The target is the cation tolerance protein CutA from Endozoicomonas: MKNSTEFCMVQTTCPNQQEADAHARAIIKKRLGACVQSSPIHSYYMWEGEVQSDSEVLLRIKTTCERYTALEQYLKAEHSYDVPQVIMIPIENGLPEYLDWVREETTLSSQ

The starting design is a 93-residue minibinder: NAADMTPEEVEAEIRRRLEENARYHALVLARGDNSERARRAKRQFENQDRWLRKLLRRLFEAVAAGDEEEIEDVAEDAVASGGFAEDLYRDYQ

Folding the sequences together gives this model.
Amino acid sequence: MKNSTEFCMVQTTCPNQQEADAHARAIIKKRLGACVQSSPIHSYYMWEGEVQSDSEVLLRIKTTCERYTALEQYLKAEHSYDVPQVIMIPIENGLPEYLDWVREETTLSSQ
Amino acid sequence: NAADMTPEEVEAEIRRRLEENARYHALVLARGDNSERARRAKRQFENQDRWLRKLLRRLFEAVAAGDEEEIEDVAEDAVASGGFAEDLYRDYQ
């Protein structure tokens, strides 16, 4: 059984689909993630004493723990939010062929 | 077409979107509407402004680096931002 600490899913939220799409494309092109999935969501949170609500787009990014710091740095730099959600969820287990593909797609090419 | 845009044309497109976004944002502010719906719209205009300004930074960095692929990516993202402010305002009304 492979050690699940090698792989992770990273979540972030975007204010709209146009920004979500732009991040998804950049993340794939930079090999920061193997797959980026988006879903419309409704978010509720407390801000300055009042419950706020927003329609957002959730991104689920399949990647490796090795690439997480680079992915976090990308999102911090390029996200429109001042303090975006960027969280890593370790993948305890998965289909070996799928996880092998995630590793391949997040490995930087020599040259 | 984004693929045919010069860096100067990309900059002009982003700046046009910034002005458009600011104009619609101002229309919402001028209503004096304090509803949750108005607050959500205002936040979206603010986020869009930050997004577009980050596109400008990306463009200037890509030009300085001679990164033609990144210039094209910024151009695509700038074009994809078209109509956002108009749609947001329409949905707000």

The site on the target spans helical residues from Gln18 to Lys30 and Lys76 to Glu78, strand residues Tyr45 and Gln52 to Ser55, and loops at Pro15 to Asn16 and His79 to Asp82. Every structure and binding effect here is computed, not measured. Each mutant carries swaps in the binder and is compared with the parent, the best design so far.

Q: Is the R58Y, F84E mutant predicted to be the better binder?

A: No, far worse. In the parent, Arg58 on helix 2 rests against target Glu78, and Phe84 on helix 4 against target Asn16. The mutant has no reliable docked structure, and either swap could be responsible.

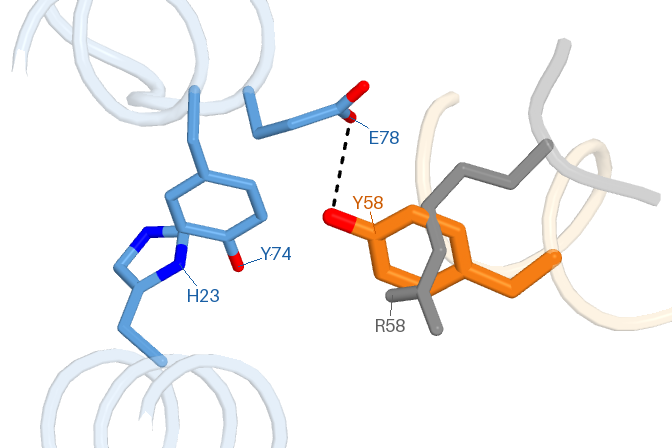
R58Y near target His23, Tyr74 and Glu78, with the old side chain gray, the new one orange and target residues blue. Only one of the repeated predictions is pictured each time, with dashes for its possible hydrogen bonds; the text goes by what most predictions agree on, which may be fewer bonds.

Q: After R57M and D77A, does predicted binding go down?

A: Yes, steeply. Arg57 pairs with target Glu78 and hydrogen-bonds to the target's Ala77 backbone, while Asp77 on helix 3 pairs with target Arg25. The uncharged replacements lose both salt bridges, and binder Glu61 ends up near the like-charged Glu78, which probably adds to the cost.

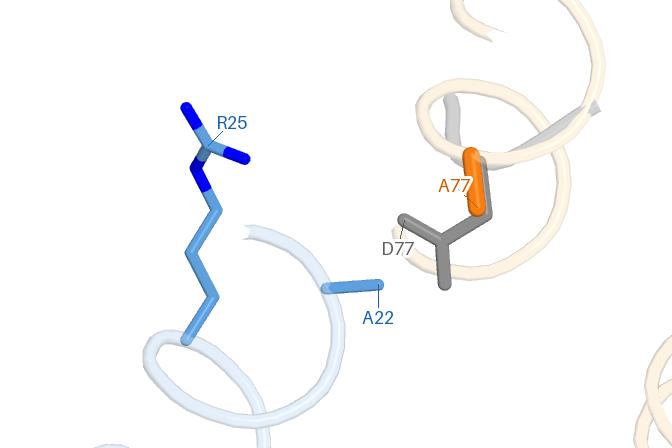
D77A with target Ala22 and Arg25.

Q: Does E36Q improve the modelled fit to the target?

A: No, predicted binding is about unchanged. Position 36 on helix 2 trades a hydrogen bond to target Ser53 for one to the target's Val51 backbone. Its negative charge seems dispensable.

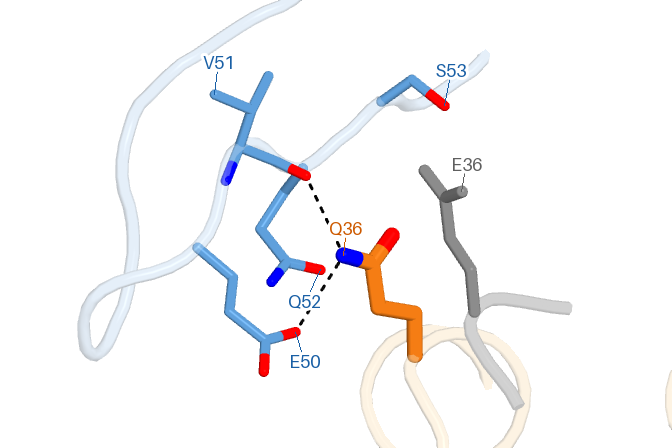
E36Q with target Glu50, Val51, Gln52 and Ser53.

Q: Is the E36S, W51Q mutant expected to outdo the parent?

A: No, it fares far worse and cannot be placed with confidence. The parent's Trp51, on helix 2, lies against target Glu19, Ala22 and His23. Losing that broad ring is the likelier cause, since position 36 tolerates glutamine, but neither swap is tested alone.

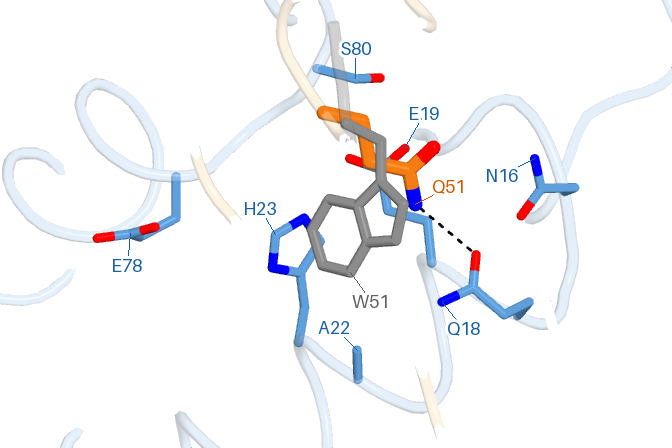
W51Q with target Asn16, Gln18, Glu19, Ala22, His23, Glu78 and Ser80.

Q: With N47Y and Q48A, does predicted binding fall?

A: No, it rises, and this mutant becomes the parent. On helix 2, Tyr47 keeps the asparagine's contacts with target Pro15 and Tyr81 and also reaches Ser80, plausibly because a ring covers these loops better. Ala48 gives up only a glancing touch on target Asn16. Binder Glu70 and Glu76 also gain salt bridges to target Lys30 and Lys29. The credit belongs to the two swaps together.

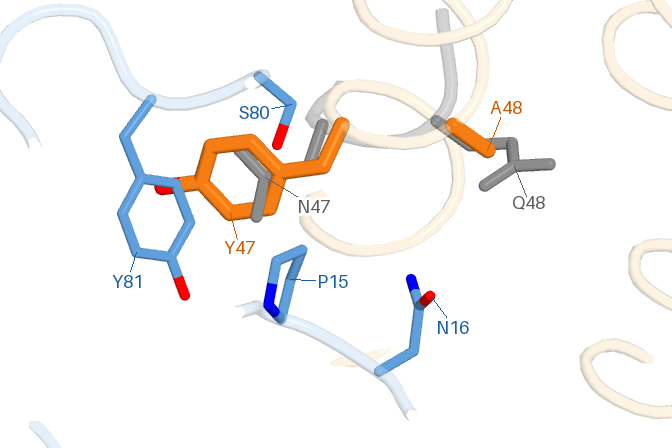
N47Y and Q48A with target Pro15, Asn16, Ser80 and Tyr81.

Q: Does F84Y make the modelled surfaces more complementary?

A: No, predicted binding worsens. Tyr84 sits against target Asn16 and Gln18 as the phenylalanine does, and adds a hydrogen bond to Asn16. These contacts do not explain the decline.

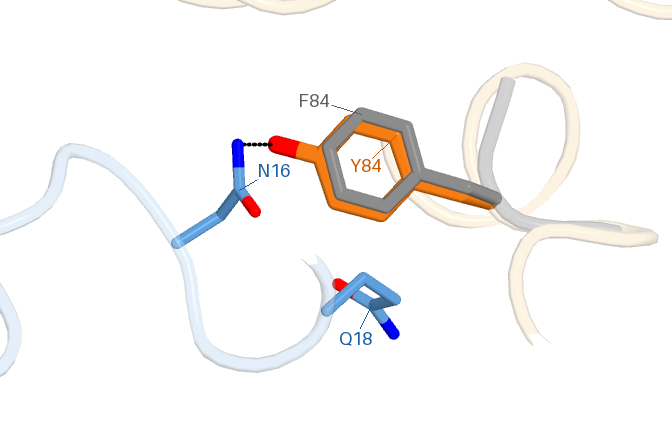
F84Y with target Asn16 and Gln18.

Q: Is K54E predicted to give the stronger binder?

A: No, a far weaker one, with no trustworthy bound arrangement. Lys54 on helix 2 lies along target Ala77, Glu78 and His79, donating hydrogen bonds to the backbone of Ala77 and His79. Glutamate cannot donate these and would probably be repelled by Glu78.

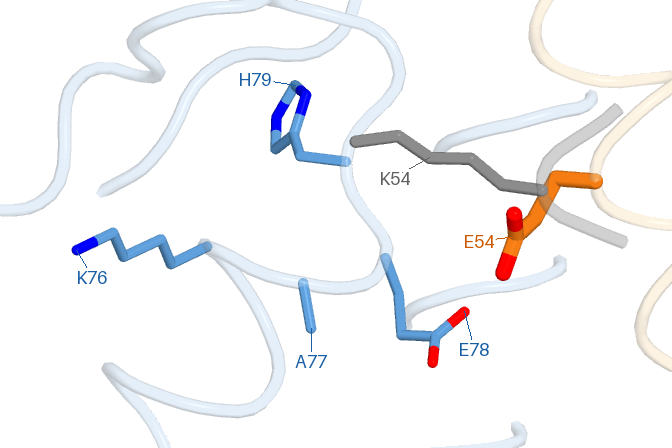
K54E with target Lys76, Ala77, Glu78 and His79.

Q: Do R58W and S81G lower predicted binding?

A: Yes. Trp58 abandons the arginine's contact with target Glu78 and only grazes Lys30, while Gly81 on helix 3 loses most of the serine's contact with target Gln18. Both mutants with a ring at 58 fare poorly, though each carries a second swap.

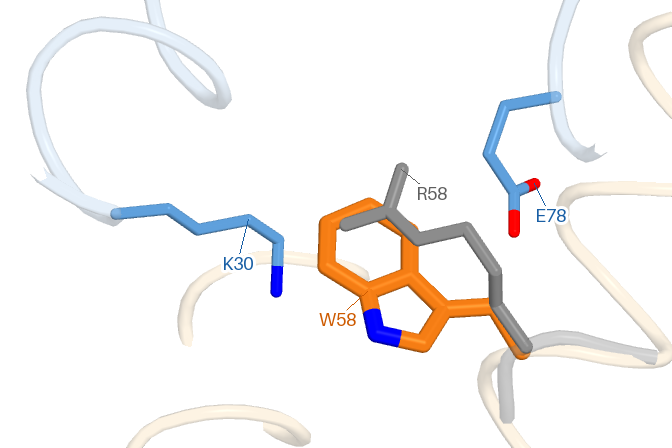
R58W with target Lys30 and Glu78.

Q: Does D73E improve the computed interface?

A: No, binding is predicted to worsen. Both acids lie against target Lys29 from helix 3 and form a salt bridge with it. The contacts offer no explanation, though a longer side chain may be costlier to hold still.

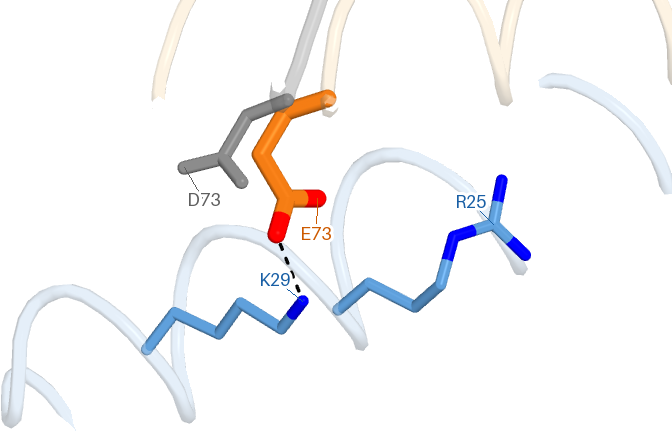
D73E with target Arg25 and Lys29.

Q: Is the R50Y mutant predicted to beat the parent?

A: No, it is far worse, and its position on the target becomes uncertain. Arg50 on helix 2 leans on target Ser80, near the acidic Asp82. A rigid, neutral ring probably suits this spot less than a flexible, positive chain.

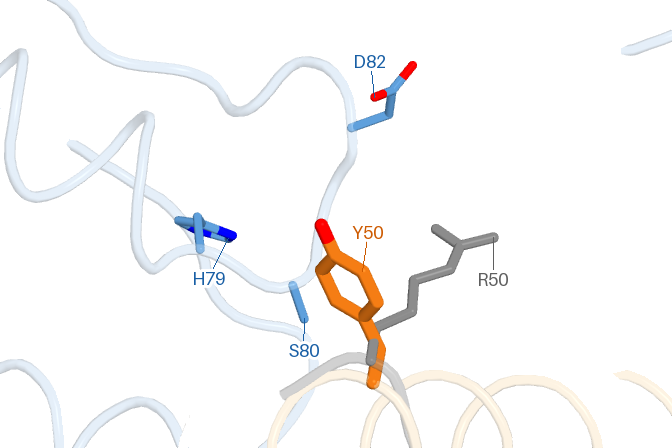
R50Y with target His79, Ser80 and Asp82.

Q: After R43K, does expected binding drop?

A: No, it goes up, making this the new parent. Lys43 on helix 2 keeps the salt bridge to target Asp54 and adds a hydrogen bond to target Tyr45. Binder Arg39 now engages Asp54 and the Ser53 backbone too, so the smaller head group may leave room for its neighbour.

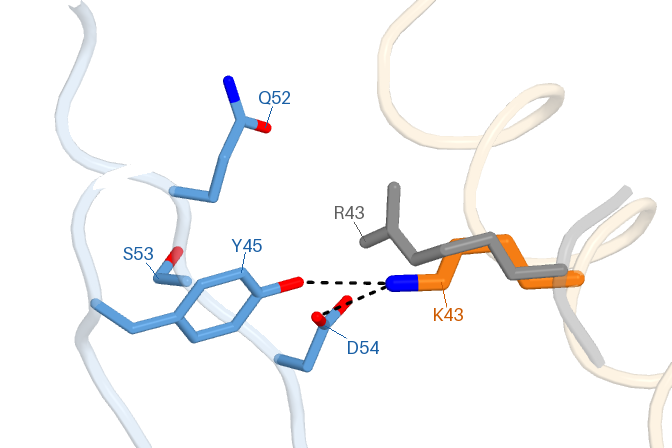
R43K with target Tyr45, Gln52, Ser53 and Asp54.

Q: Do E36Q and S81F improve the modelled fit?

A: No, predicted binding stays about level. Gln36 again finds the target's Val51 backbone, and Phe81 touches target Gln18 as serine does. Binder Trp51 gains contact with target His23, but several polar links elsewhere disappear, perhaps cancelling any benefit.

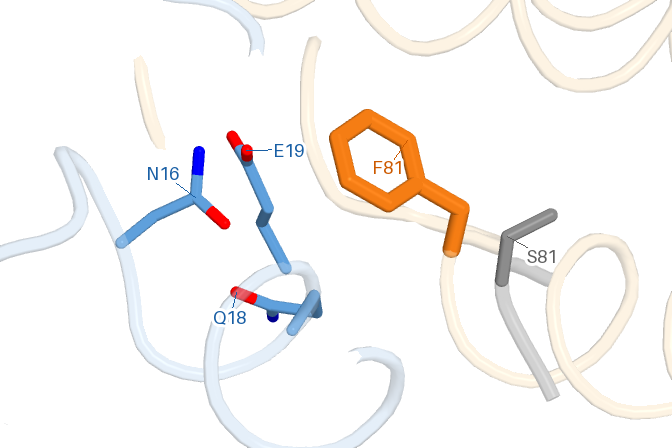
S81F with target Asn16, Gln18 and Glu19.

Q: Is the R50K mutant predicted to be the better binder?

A: No, it is comparable. Lys50 keeps the contact with target Ser80 and adds a salt bridge to Asp82. That brings no clear gain here, but fits the idea that this position suits a flexible, positive residue.

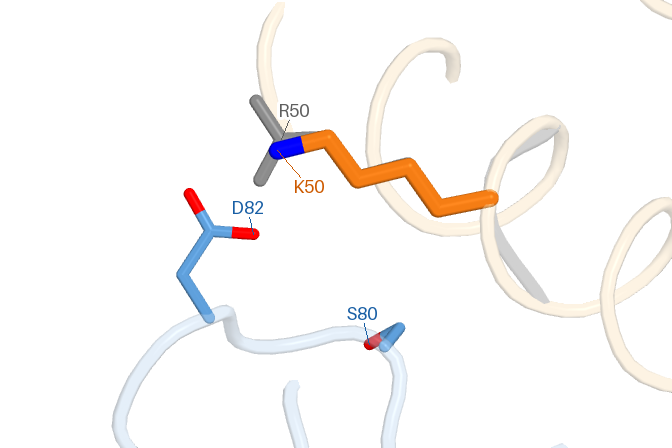
R50K with target Ser80 and Asp82.

Q: With W51F and A80L, does predicted binding weaken?

A: No, it holds roughly steady. Phe51 still covers target Glu19 and Ala22 and also meets His23. On helix 3, Leu80 settles against target Arg25, which alanine hardly reaches. The swaps may both be neutral or may offset each other.

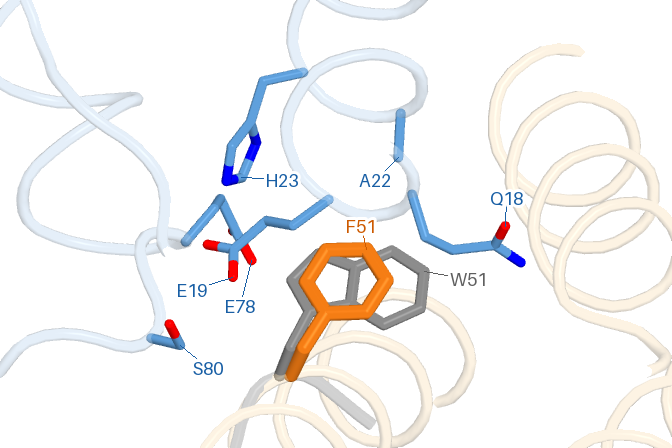
W51F with target Gln18, Glu19, Ala22, His23, Glu78 and Ser80.

Q: Do R39S and K43H improve complementarity in the model?

A: No, predicted binding worsens. Neither new helix 2 residue holds on to the target, so both salt bridges to its Asp54 vanish, along with hydrogen bonds to its Tyr45 and Ser53. This strand surface appears to need reach and positive charge.

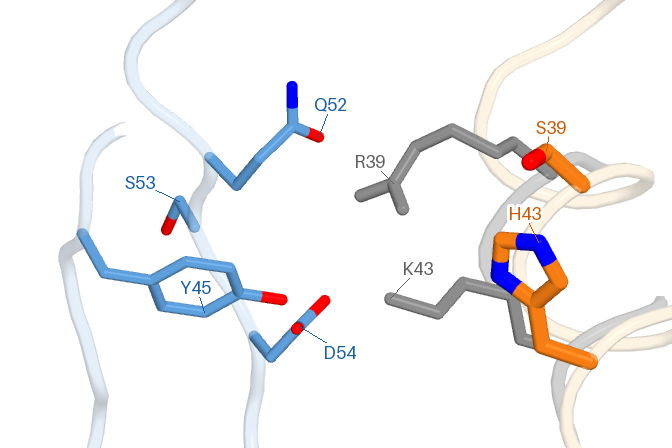
R39S and K43H with target Tyr45, Gln52, Ser53 and Asp54.

Q: Is the R50K, A80L mutant expected to bind more strongly?

A: Yes, and it becomes the parent. Lys50 adds the salt bridge to target Asp82, and Leu80 presses against target Arg25, probably using that side chain's nonpolar stem. Since R50K alone is level, leucine seems to contribute, though it may need the lysine to do so.

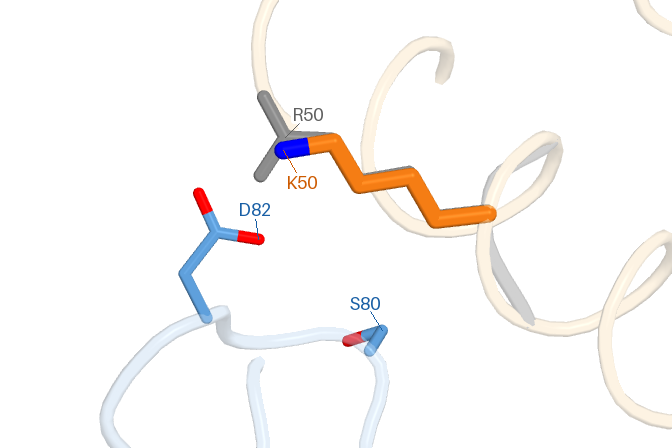
R50K with target Ser80 and Asp82.

Q: After K43R and W51F, does predicted binding decline?

A: Yes. Arg43 keeps the salt bridge to target Asp54 but loses the hydrogen bond to Tyr45, undoing an earlier gain. Phe51 exchanges contact with target Gln18 for His23. Either swap could contribute.

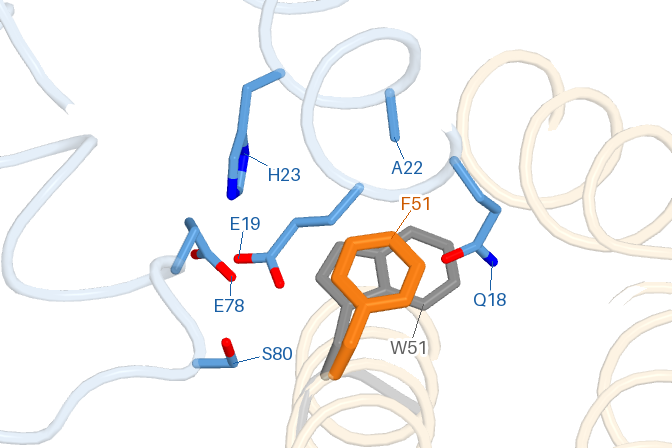
W51F with target Gln18, Glu19, Ala22, His23, Glu78 and Ser80.

The best design carries R43K, N47Y, Q48A, R50K and A80L, and is predicted to bind far better than the starting design: NAADMTPEEVEAEIRRRLEENARYHALVLARGDNSERARRAKKQFEYADKWLRKLLRRLFEAVAAGDEEEIEDVAEDAVLSGGFAEDLYRDYQ

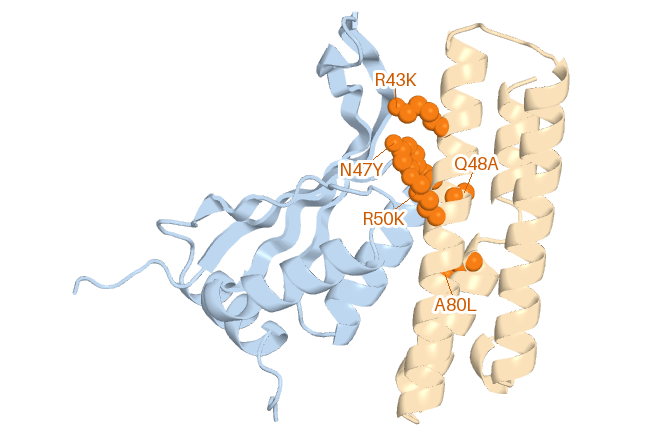
The final complex, with the target pale blue, the binder pale orange and side chains that differ from the start as orange spheres.

For this target, the predictions favor a binder whose helix 2 carries long, positive side chains: Arg39 and Lys43 for target Asp54, Lys50 for Asp82, and Lys54 and Arg57 around Glu78. Between them, they favor rings, with Tyr47 on the target's Pro15, Ser80 and Tyr81, and Trp51 on its Gln18, Glu19 and Ala22. Helix 3 supplies acids at 70, 73, 76 and 77 for target Lys30, Lys29 and Arg25, plus Leu80 against Arg25, while Phe84 covers target Asn16 and Gln18.

The predictions argue against an acid at binder position 54 or a tyrosine at 50, and even against the conservative D73E and F84Y. On the weaker evidence of paired swaps, they also disfavor removing the charges at 39, 43, 57 and 77, putting a ring at 58, or giving up the ring at 51.